# Side-chain replacements in a minibinder against a DUF2019 protein

The starting design was a 66-residue, three-helix minibinder modelled against a largely helical surface of the DUF2019 domain-containing protein from Pararhodobacter marinus. All structures and binding outcomes were computed, and none was tested experimentally.

Target sequence: MVNRALSDLKPLARLSGERVRLIGAQCGRIEIEAAIVWLDNLARDHCAVEDWDRPALTGIFQQQDALHRILARVSRHHLGTVAAGLKSAEWQTRIHVALALDTLDRRAAEPYLREALARENNELAGQVLLLALARAESENVWRPQSDLDARGEPDRMKRHRPQE

Starting binder sequence: SDERYEAALDEAEDEVERLRARGASNRDIVARAFELLDDEDEDEDEEARDIRIFLFVQVISLAARR

Co-folded model of the target and the binder:
């Protein structure tokens, strides 16, 4: 039961890929939203743990990774629900969601990643979003960036486009 | 497998220790994490890709705590 699995994160740590896929396949909108809430809780717990307490830090990271892996395996029909996690107040959650989208449906993630990058103010999360967006743009190579400049700024694309 | 993830955790902790020892900036941390993520193997399976992403996230998260 996905809801029971999300209520006790210790069993989620070190789940095999097969178990992660089975759990992800059972996730609907409610379970995805709960996973994002748990990522937020874990991000806040991370801030409370001292740098020298590596077992506690590792435990938190393993649980965050398990949730990220589950989100990366949900039905692609839920892409928008997963992408809602890019609006989390916690920068660690935004990173995990961005990488989950990269795995789930990289091509379809592009507009969500672009929108998230435009509002991102955390330097580390910003670098992650830049990479994830570049990966998504690589999948959409036939779609010109002129859509980004439809507002009347056509030469910006030429100055900022390093992709070749 | 759990063994591959445990090895990746050890690697992330080692990378963070090295980064902290040299006073790495946030930009340096992210650059190193991307180097680890981009260390792909032509015959890489899906789990290996998942593990590289895990390694990326753990390096950034641990190092951000300074």
């Amino acid at each position: 039961m996905v809801n029971r699995a999300l209520s006790d994160l210790k069993p989620l740590a070190r789940l095999s890929g097969e178990r992660v896929r089975l759990i992800g396949a059972q996730c609907g909108r409610i379970e995805i939203e709960a996973a994002i809430v748990w990522l937020d809780n874990l991000a806040r717990d991370h801030c409370a743990v001292e740098d020298w307490d590596r077992p506690a830090l590792t435990g938190i990271f393993q649980q965050q990774d398990a949730l990220h892996r589950i989100l990366a395996r949900v039905s692609r029909h839920h892409l928008g629900t997963v992408a809602a996690g890019l609006k989390s107040a916690e920068w660690q959650t935004r990173i995990h969601v961005a990488l989950a989208l990269d795995t789930l449906d990289r091509r379809a993630a592009e507009p969500y990643l672009r929108e998230a990058l435009a509002r991102e103010n955390n330097e580390l999360a910003g670098q992650v979003l830049l990479l994830a967006l570049a990966r998504a743009e690589s999948e959409n190579v036939w779609r010109p960036q002129s859509d980004l400049d439809a507002r009347g700024e056509p030469d910006r694309m030429k100055r900022h486009r390093p992709q070749e | 497998s759990d063994e591959r993830y445990e090895a990746a955790l050890d690697e992330a902790e080692d990378e963070v220790e090295r980064l902290r020892a040299r006073g790495a900036s946030n930009r340096d941390i992210v650059a190193r994490a991307f180097e680890l993520l981009d260390d792909e193997d032509e015959d890489e399976d899906e789990e290996a890709r998942d593990i590289r992403i895990f390694l990326f996230v753990q390096v950034i998260s641990l190092a951000a705590r300074r």

Binder helix 3 supplied most contacts, lying across the target's Phe61, His68, Trp91, His96 and Leu99. Helix 2 covered the target's Leu124, Gln127 and Leu131, while helix 1 reached its Thr58 and Arg69. Each variant was compared with its parent, the best design up to that point.

## The polar rim and the flanks of helix 3

The first variant combined D2M, E46H and R49E. Binder Asp2 (helix 1) and Arg49 (helix 3) had grazed target Arg14 and Thr103, respectively, and the loop residue Glu46 had formed salt bridges with target Arg21 and Arg73. The predicted effect was neutral. The new His46 only brushed target Gly17, and Glu49 had no lasting partner, suggesting that the lost bridges were dispensable.

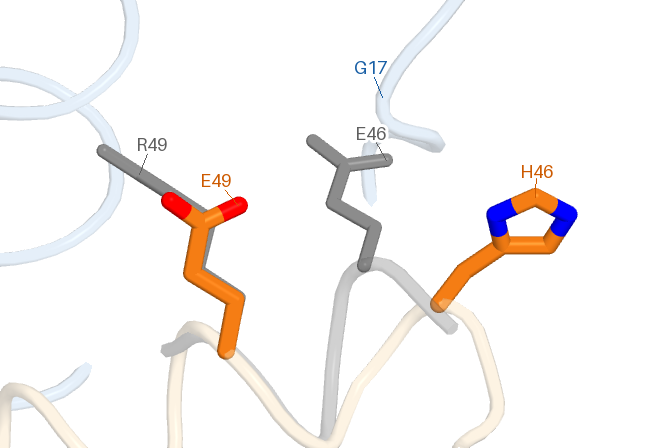
E46H and R49E near target Gly17, with the old binder overlaid on the new pose (old side chains gray, new ones orange, target residues blue). In every panel, a dashed line is a polar contact in that particular model; a bond that most other predictions lack is treated as absent in the text.

D2E alone lengthened the acidic side chain that skimmed target Arg14. Predicted binding was unchanged. The glutamate made the same faint contact, so the extra reach apparently offered little.

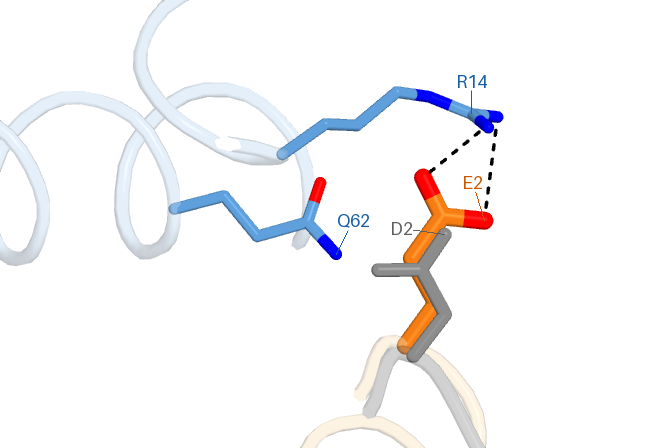
D2E beside target Arg14 and Gln62, with the old binder overlaid on the new pose.

L62F, A64V and R65P altered the end of helix 3. Binder Leu62 and Ala64 had rested on target Phe61 and Trp91, while Arg65 had hydrogen-bonded to target His46 and Val49 and paired with Asp51. The variant was neither a better nor a poorer predicted binder. The pose shifted, the new phenylalanine and proline found no stable partners, and the valine added target Leu124. The arginine's polar network thus seemed expendable.

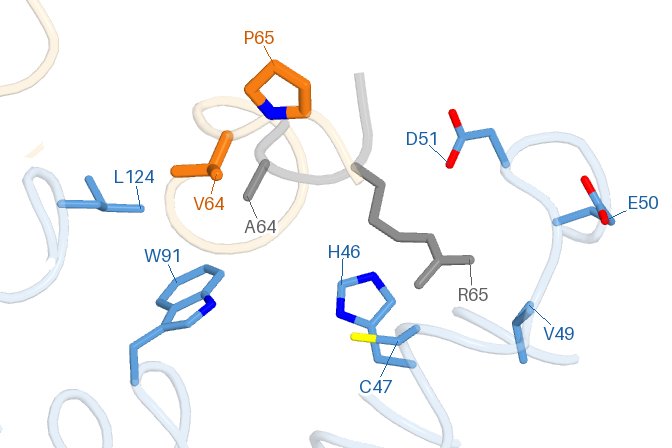
R65P and A64V with target His46, Val49, Asp51, Trp91 and Leu124.

F54L replaced a helix 3 ring that lay against target Asp65. It had no clear predicted effect. Leucine scarcely reached that aspartate, but in a shifted pose binder Tyr5 hydrogen-bonded to it instead of to target Arg69, perhaps compensating.

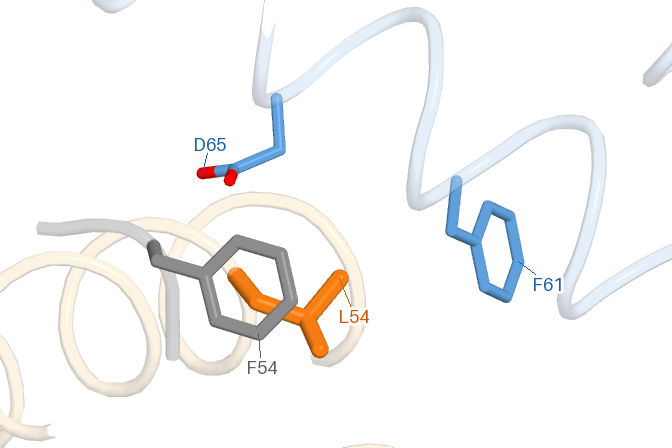
F54L near target Phe61 and Asp65.

## Helices 1 and 2 and their neighbours

In helix 2, F34M exchanged the ring contacting target Leu131 for a flexible chain. The result was a comparable predicted binder. Although the pose moved, methionine kept that contact, suggesting that either hydrophobic side chain could serve.

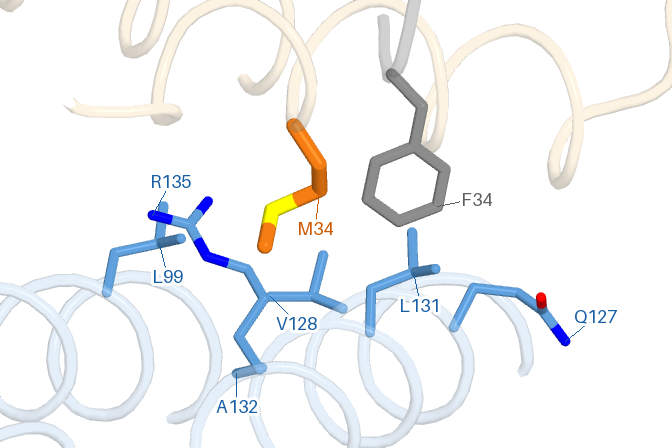
F34M among target Leu99, Val128, Leu131 and Arg135.

Y5R and E13R in helix 1 were combined with R66Q at the C-terminus. Binder Tyr5 had hydrogen-bonded to target Arg69, Glu13 had grazed target Arg54 and Thr58, and Arg66 had brushed target Asp51. Their joint predicted effect was negligible. Arg5 gained a salt bridge to target Asp65, but the new arginines lay near target Arg69 and Arg54, so attraction and repulsion may have cancelled.

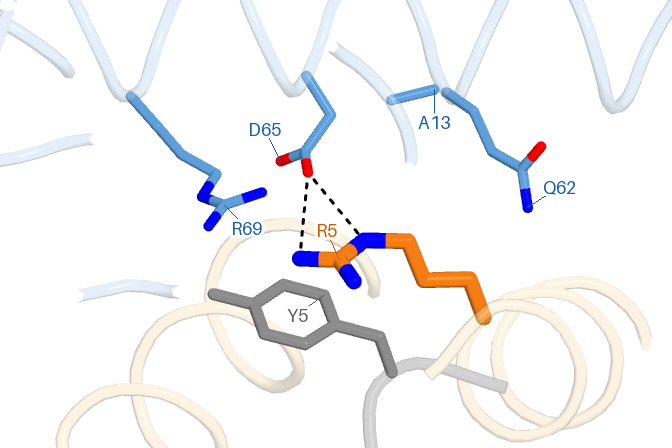
Y5R with target Gln62, Asp65 and Arg69.

## Along helix 3 and its junction with helix 2

D50Y, F56L and R65L replaced the binder's salt bridge to target Arg73, its ring against target Leu99 and Val128, and its polar network around target Asp51. Predicted binding stayed level. Leu56 lost regular contact, and the other two new side chains touched only lightly. The pose shifted, and fresh helix 1 contacts with target Thr58, Phe61 and Gln62 may have offset the losses.

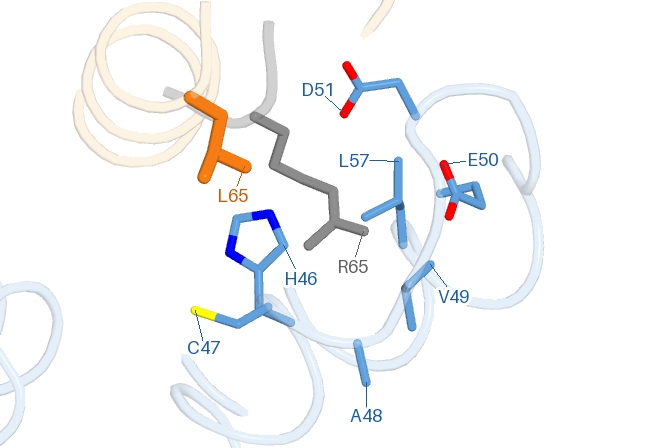
R65L near target His46, Val49, Asp51 and Leu57.

I53V removed one methyl group from a binder side chain lodged against target His68 and Leu99. This variant was a far better predicted binder and became the parent. Valine retained only the His68 contact, while binder Phe34 gained target Val128. The smaller residue may have relieved crowding and let the helices seat more closely, though the contacts alone did not explain so large a gain.

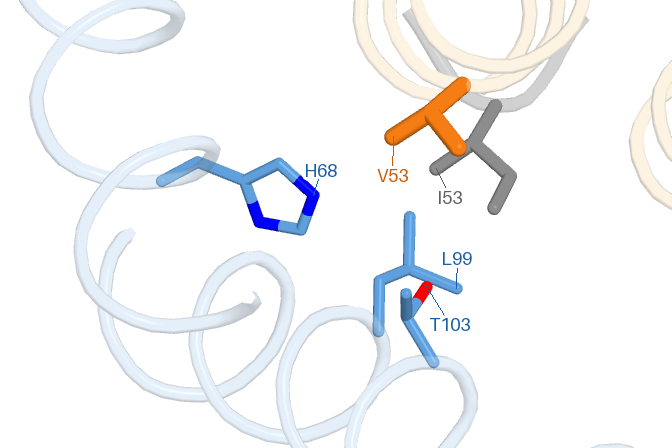
I53V with target His68, Leu99 and Thr103.

V30W, D50N and F54L followed. In the parent, binder Val30 in helix 2 nestled against target Gln127, Val128 and Leu131, Asp50 paired with target Arg69, and Phe54 met target Asp65. The predicted effect was strongly negative, and the complex could not be modelled reliably. Since replacements at 50 and 54 had been tolerated earlier, tryptophan overfilling the valine's site was the likeliest cause, although it was not tested alone.

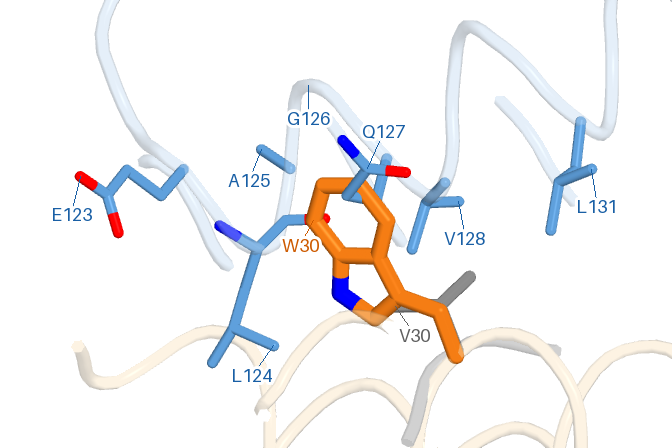
V30W overlaid on the parent's pose, near target Leu124, Gln127, Val128 and Leu131.

Q58R put a longer, charged side chain where the binder's glutamine lay on target Phe61. It gave a poorer predicted binder. Arginine kept that contact and added a hydrogen bond to target Gln64, but binder Ser61 lost its hold on the same ring. Length or positive charge may have suited this aromatic patch badly.

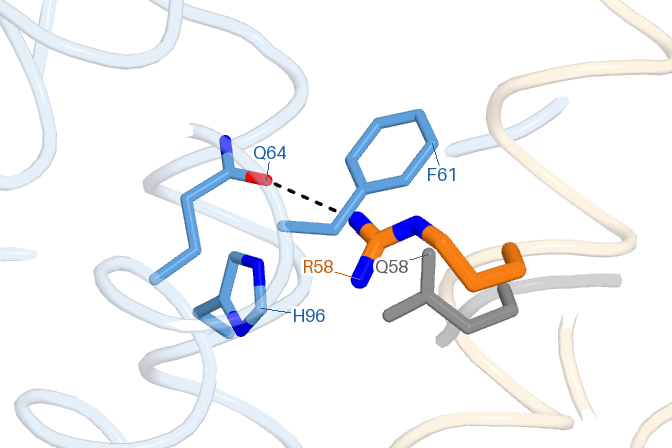
Q58R with target Phe61, Gln64 and His96.

## The two ends of the interface

D2E, Y5R and S61M were made together. Binder Asp2 had grazed target Leu12, Tyr5 now only skimmed target Asp65 and Arg69, and Ser61 in helix 3 touched target Phe61. The predicted effect was positive, and all three were carried forward. Arg5 bridged to target Asp65, while Met61 spanned target Phe61, Trp91 and Gln92. Methionine plausibly filled space between the aromatic rings, and the other two replacements had appeared in neutral variants, but its contribution was not isolated.

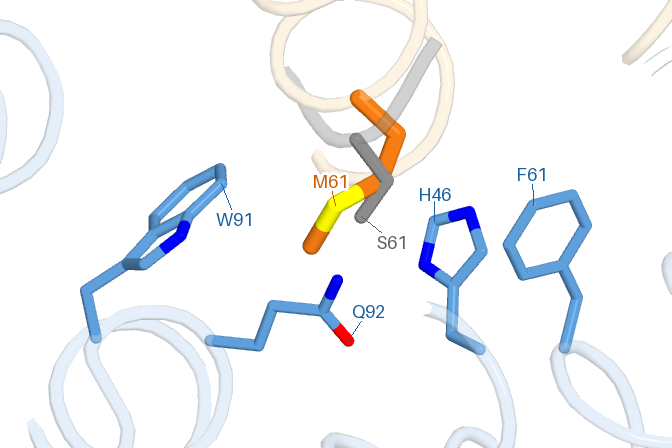
S61M with target His46, Phe61, Trp91 and Gln92.

R49Y replaced a binder arginine, early in helix 3, that had no persistent partner in this parent. A better predicted binder resulted and was adopted. Tyrosine lay against target Thr103 and hydrogen-bonded to it. A ring bearing a hydroxyl probably matched threonine's mixed character better than the charged arginine or glutamate had.

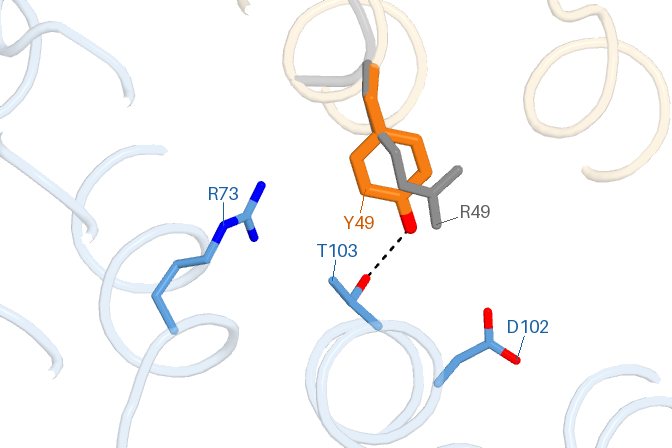
R49Y with target Arg73, Asp102 and Thr103.

E46S shortened the binder's loop glutamate, which by then only brushed target Arg21. The predicted effect was neutral, and the parent was kept. Serine made no regular contact, again suggesting that this position contributed little.

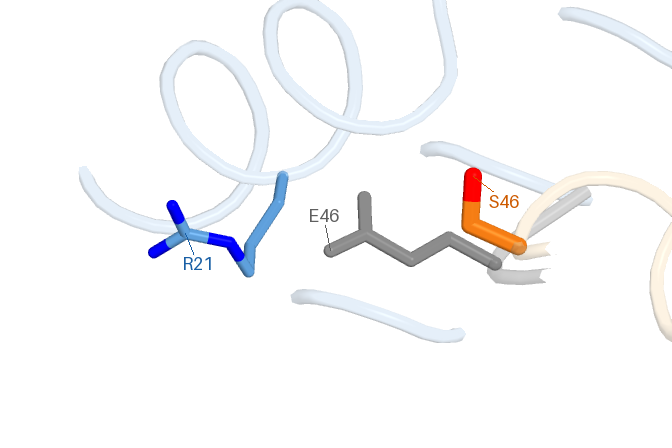
E46S near target Arg21.

## The middle and tip of helix 3

F56L, V57I and Q58K changed consecutive binder residues, which had contacted target Leu99 and Val128, His96, and Phe61, respectively. The variant was a much poorer predicted binder. Leu56 hardly reached target Leu99, Ile57 extended onto it, Lys58 stayed on target Phe61, and binder Asn26 lost its hydrogen bond to target Glu123. Crowding at 57 or another long cation at 58 could have been responsible, but neither replacement was tested separately.

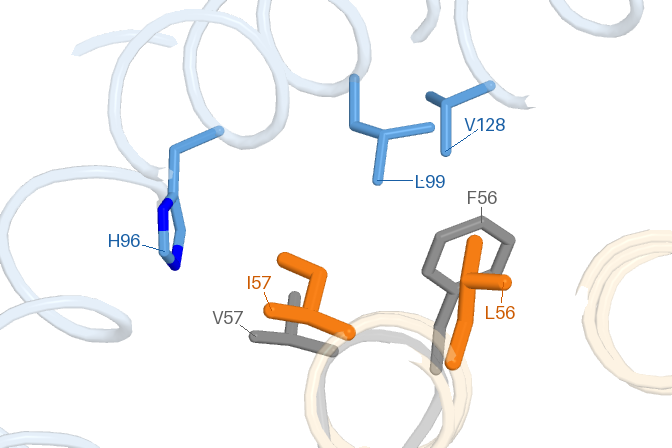
V57I and F56L with target His96, Leu99 and Val128.

F56A removed the binder ring lying on target Leu99 and Val128. Predicted binding was about the same, and the parent stayed. Alanine made no sustained contact and binder Tyr49 left target Thr103, while helix 1 gained contacts with target Thr58, Phe61 and Gln62. The ring therefore seemed nonessential, making F56L alone an unlikely cause of the preceding decline.

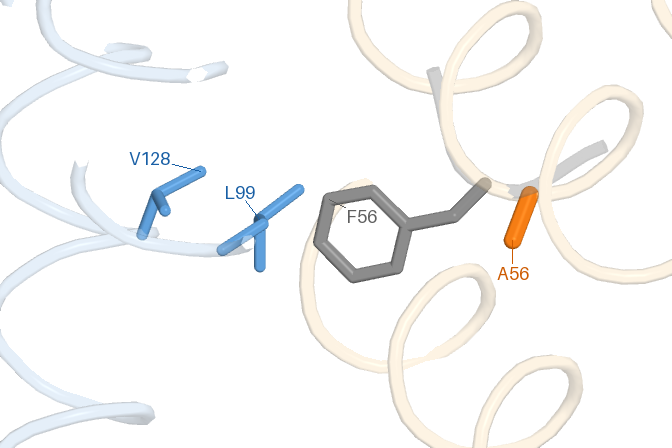
F56A near target Leu99 and Val128.

A64D introduced a charge where the binder's alanine met target Trp91. The predicted effect was again neutral, so it was not retained. Aspartate touched both target Trp91 and Leu124, and near the helix tip its carboxylate could probably remain solvated.

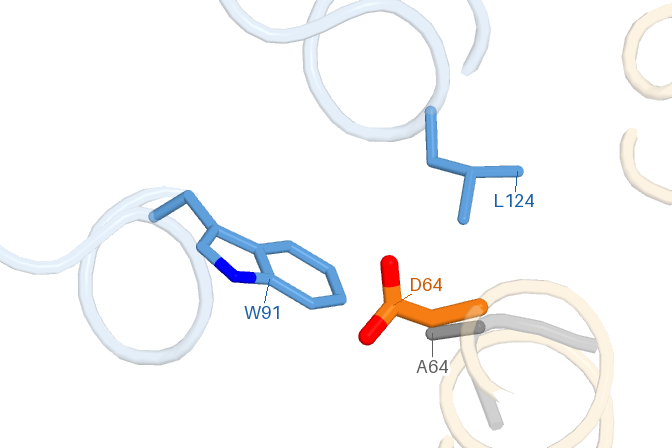
A64D with target Trp91 and Leu124.

## What the predictions favor

The best design carried D2E, Y5R, R49Y, I53V and S61M. It was a far better predicted binder than the start, with a confidently modelled interface.

Final binder sequence: SEERREAALDEAEDEVERLRARGASNRDIVARAFELLDDEDEDEDEEAYDIRVFLFVQVIMLAARR

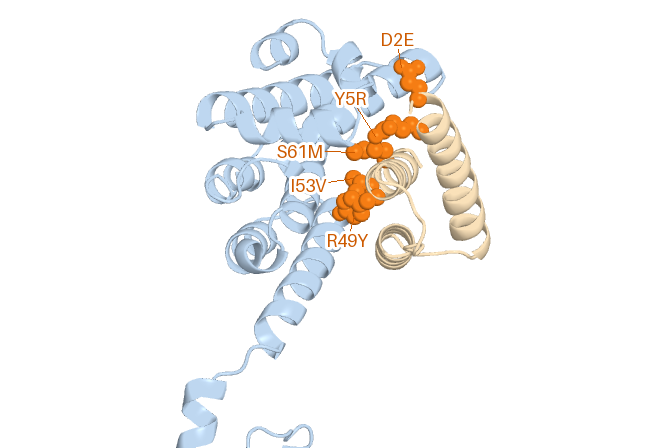
The final complex, with the target pale blue, the binder pale orange and side chains that differ from the start as orange spheres.

The predictions favor compact hydrophobic residues at the centre of the binder's interface. Valine at 53, against target His68, gave the largest gain. Valines at 30, against target Val128 and Leu131, and at 57, against target His96, also appear worth keeping, as does glutamine at 58 on target Phe61. Farther out, the models favor tyrosine at 49 beside target Thr103 and, less certainly, methionine at 61 beside target Trp91, which arrived with the arginine at 5 that pairs with target Asp65.

Binder positions 34, 46, 54, 56, 64 and 65 tolerated replacement, and several rim salt bridges could be lost without a predicted cost. The main things to avoid appear to be long cationic side chains at 58 and, on evidence from combined replacements only, added bulk at 30 or 57.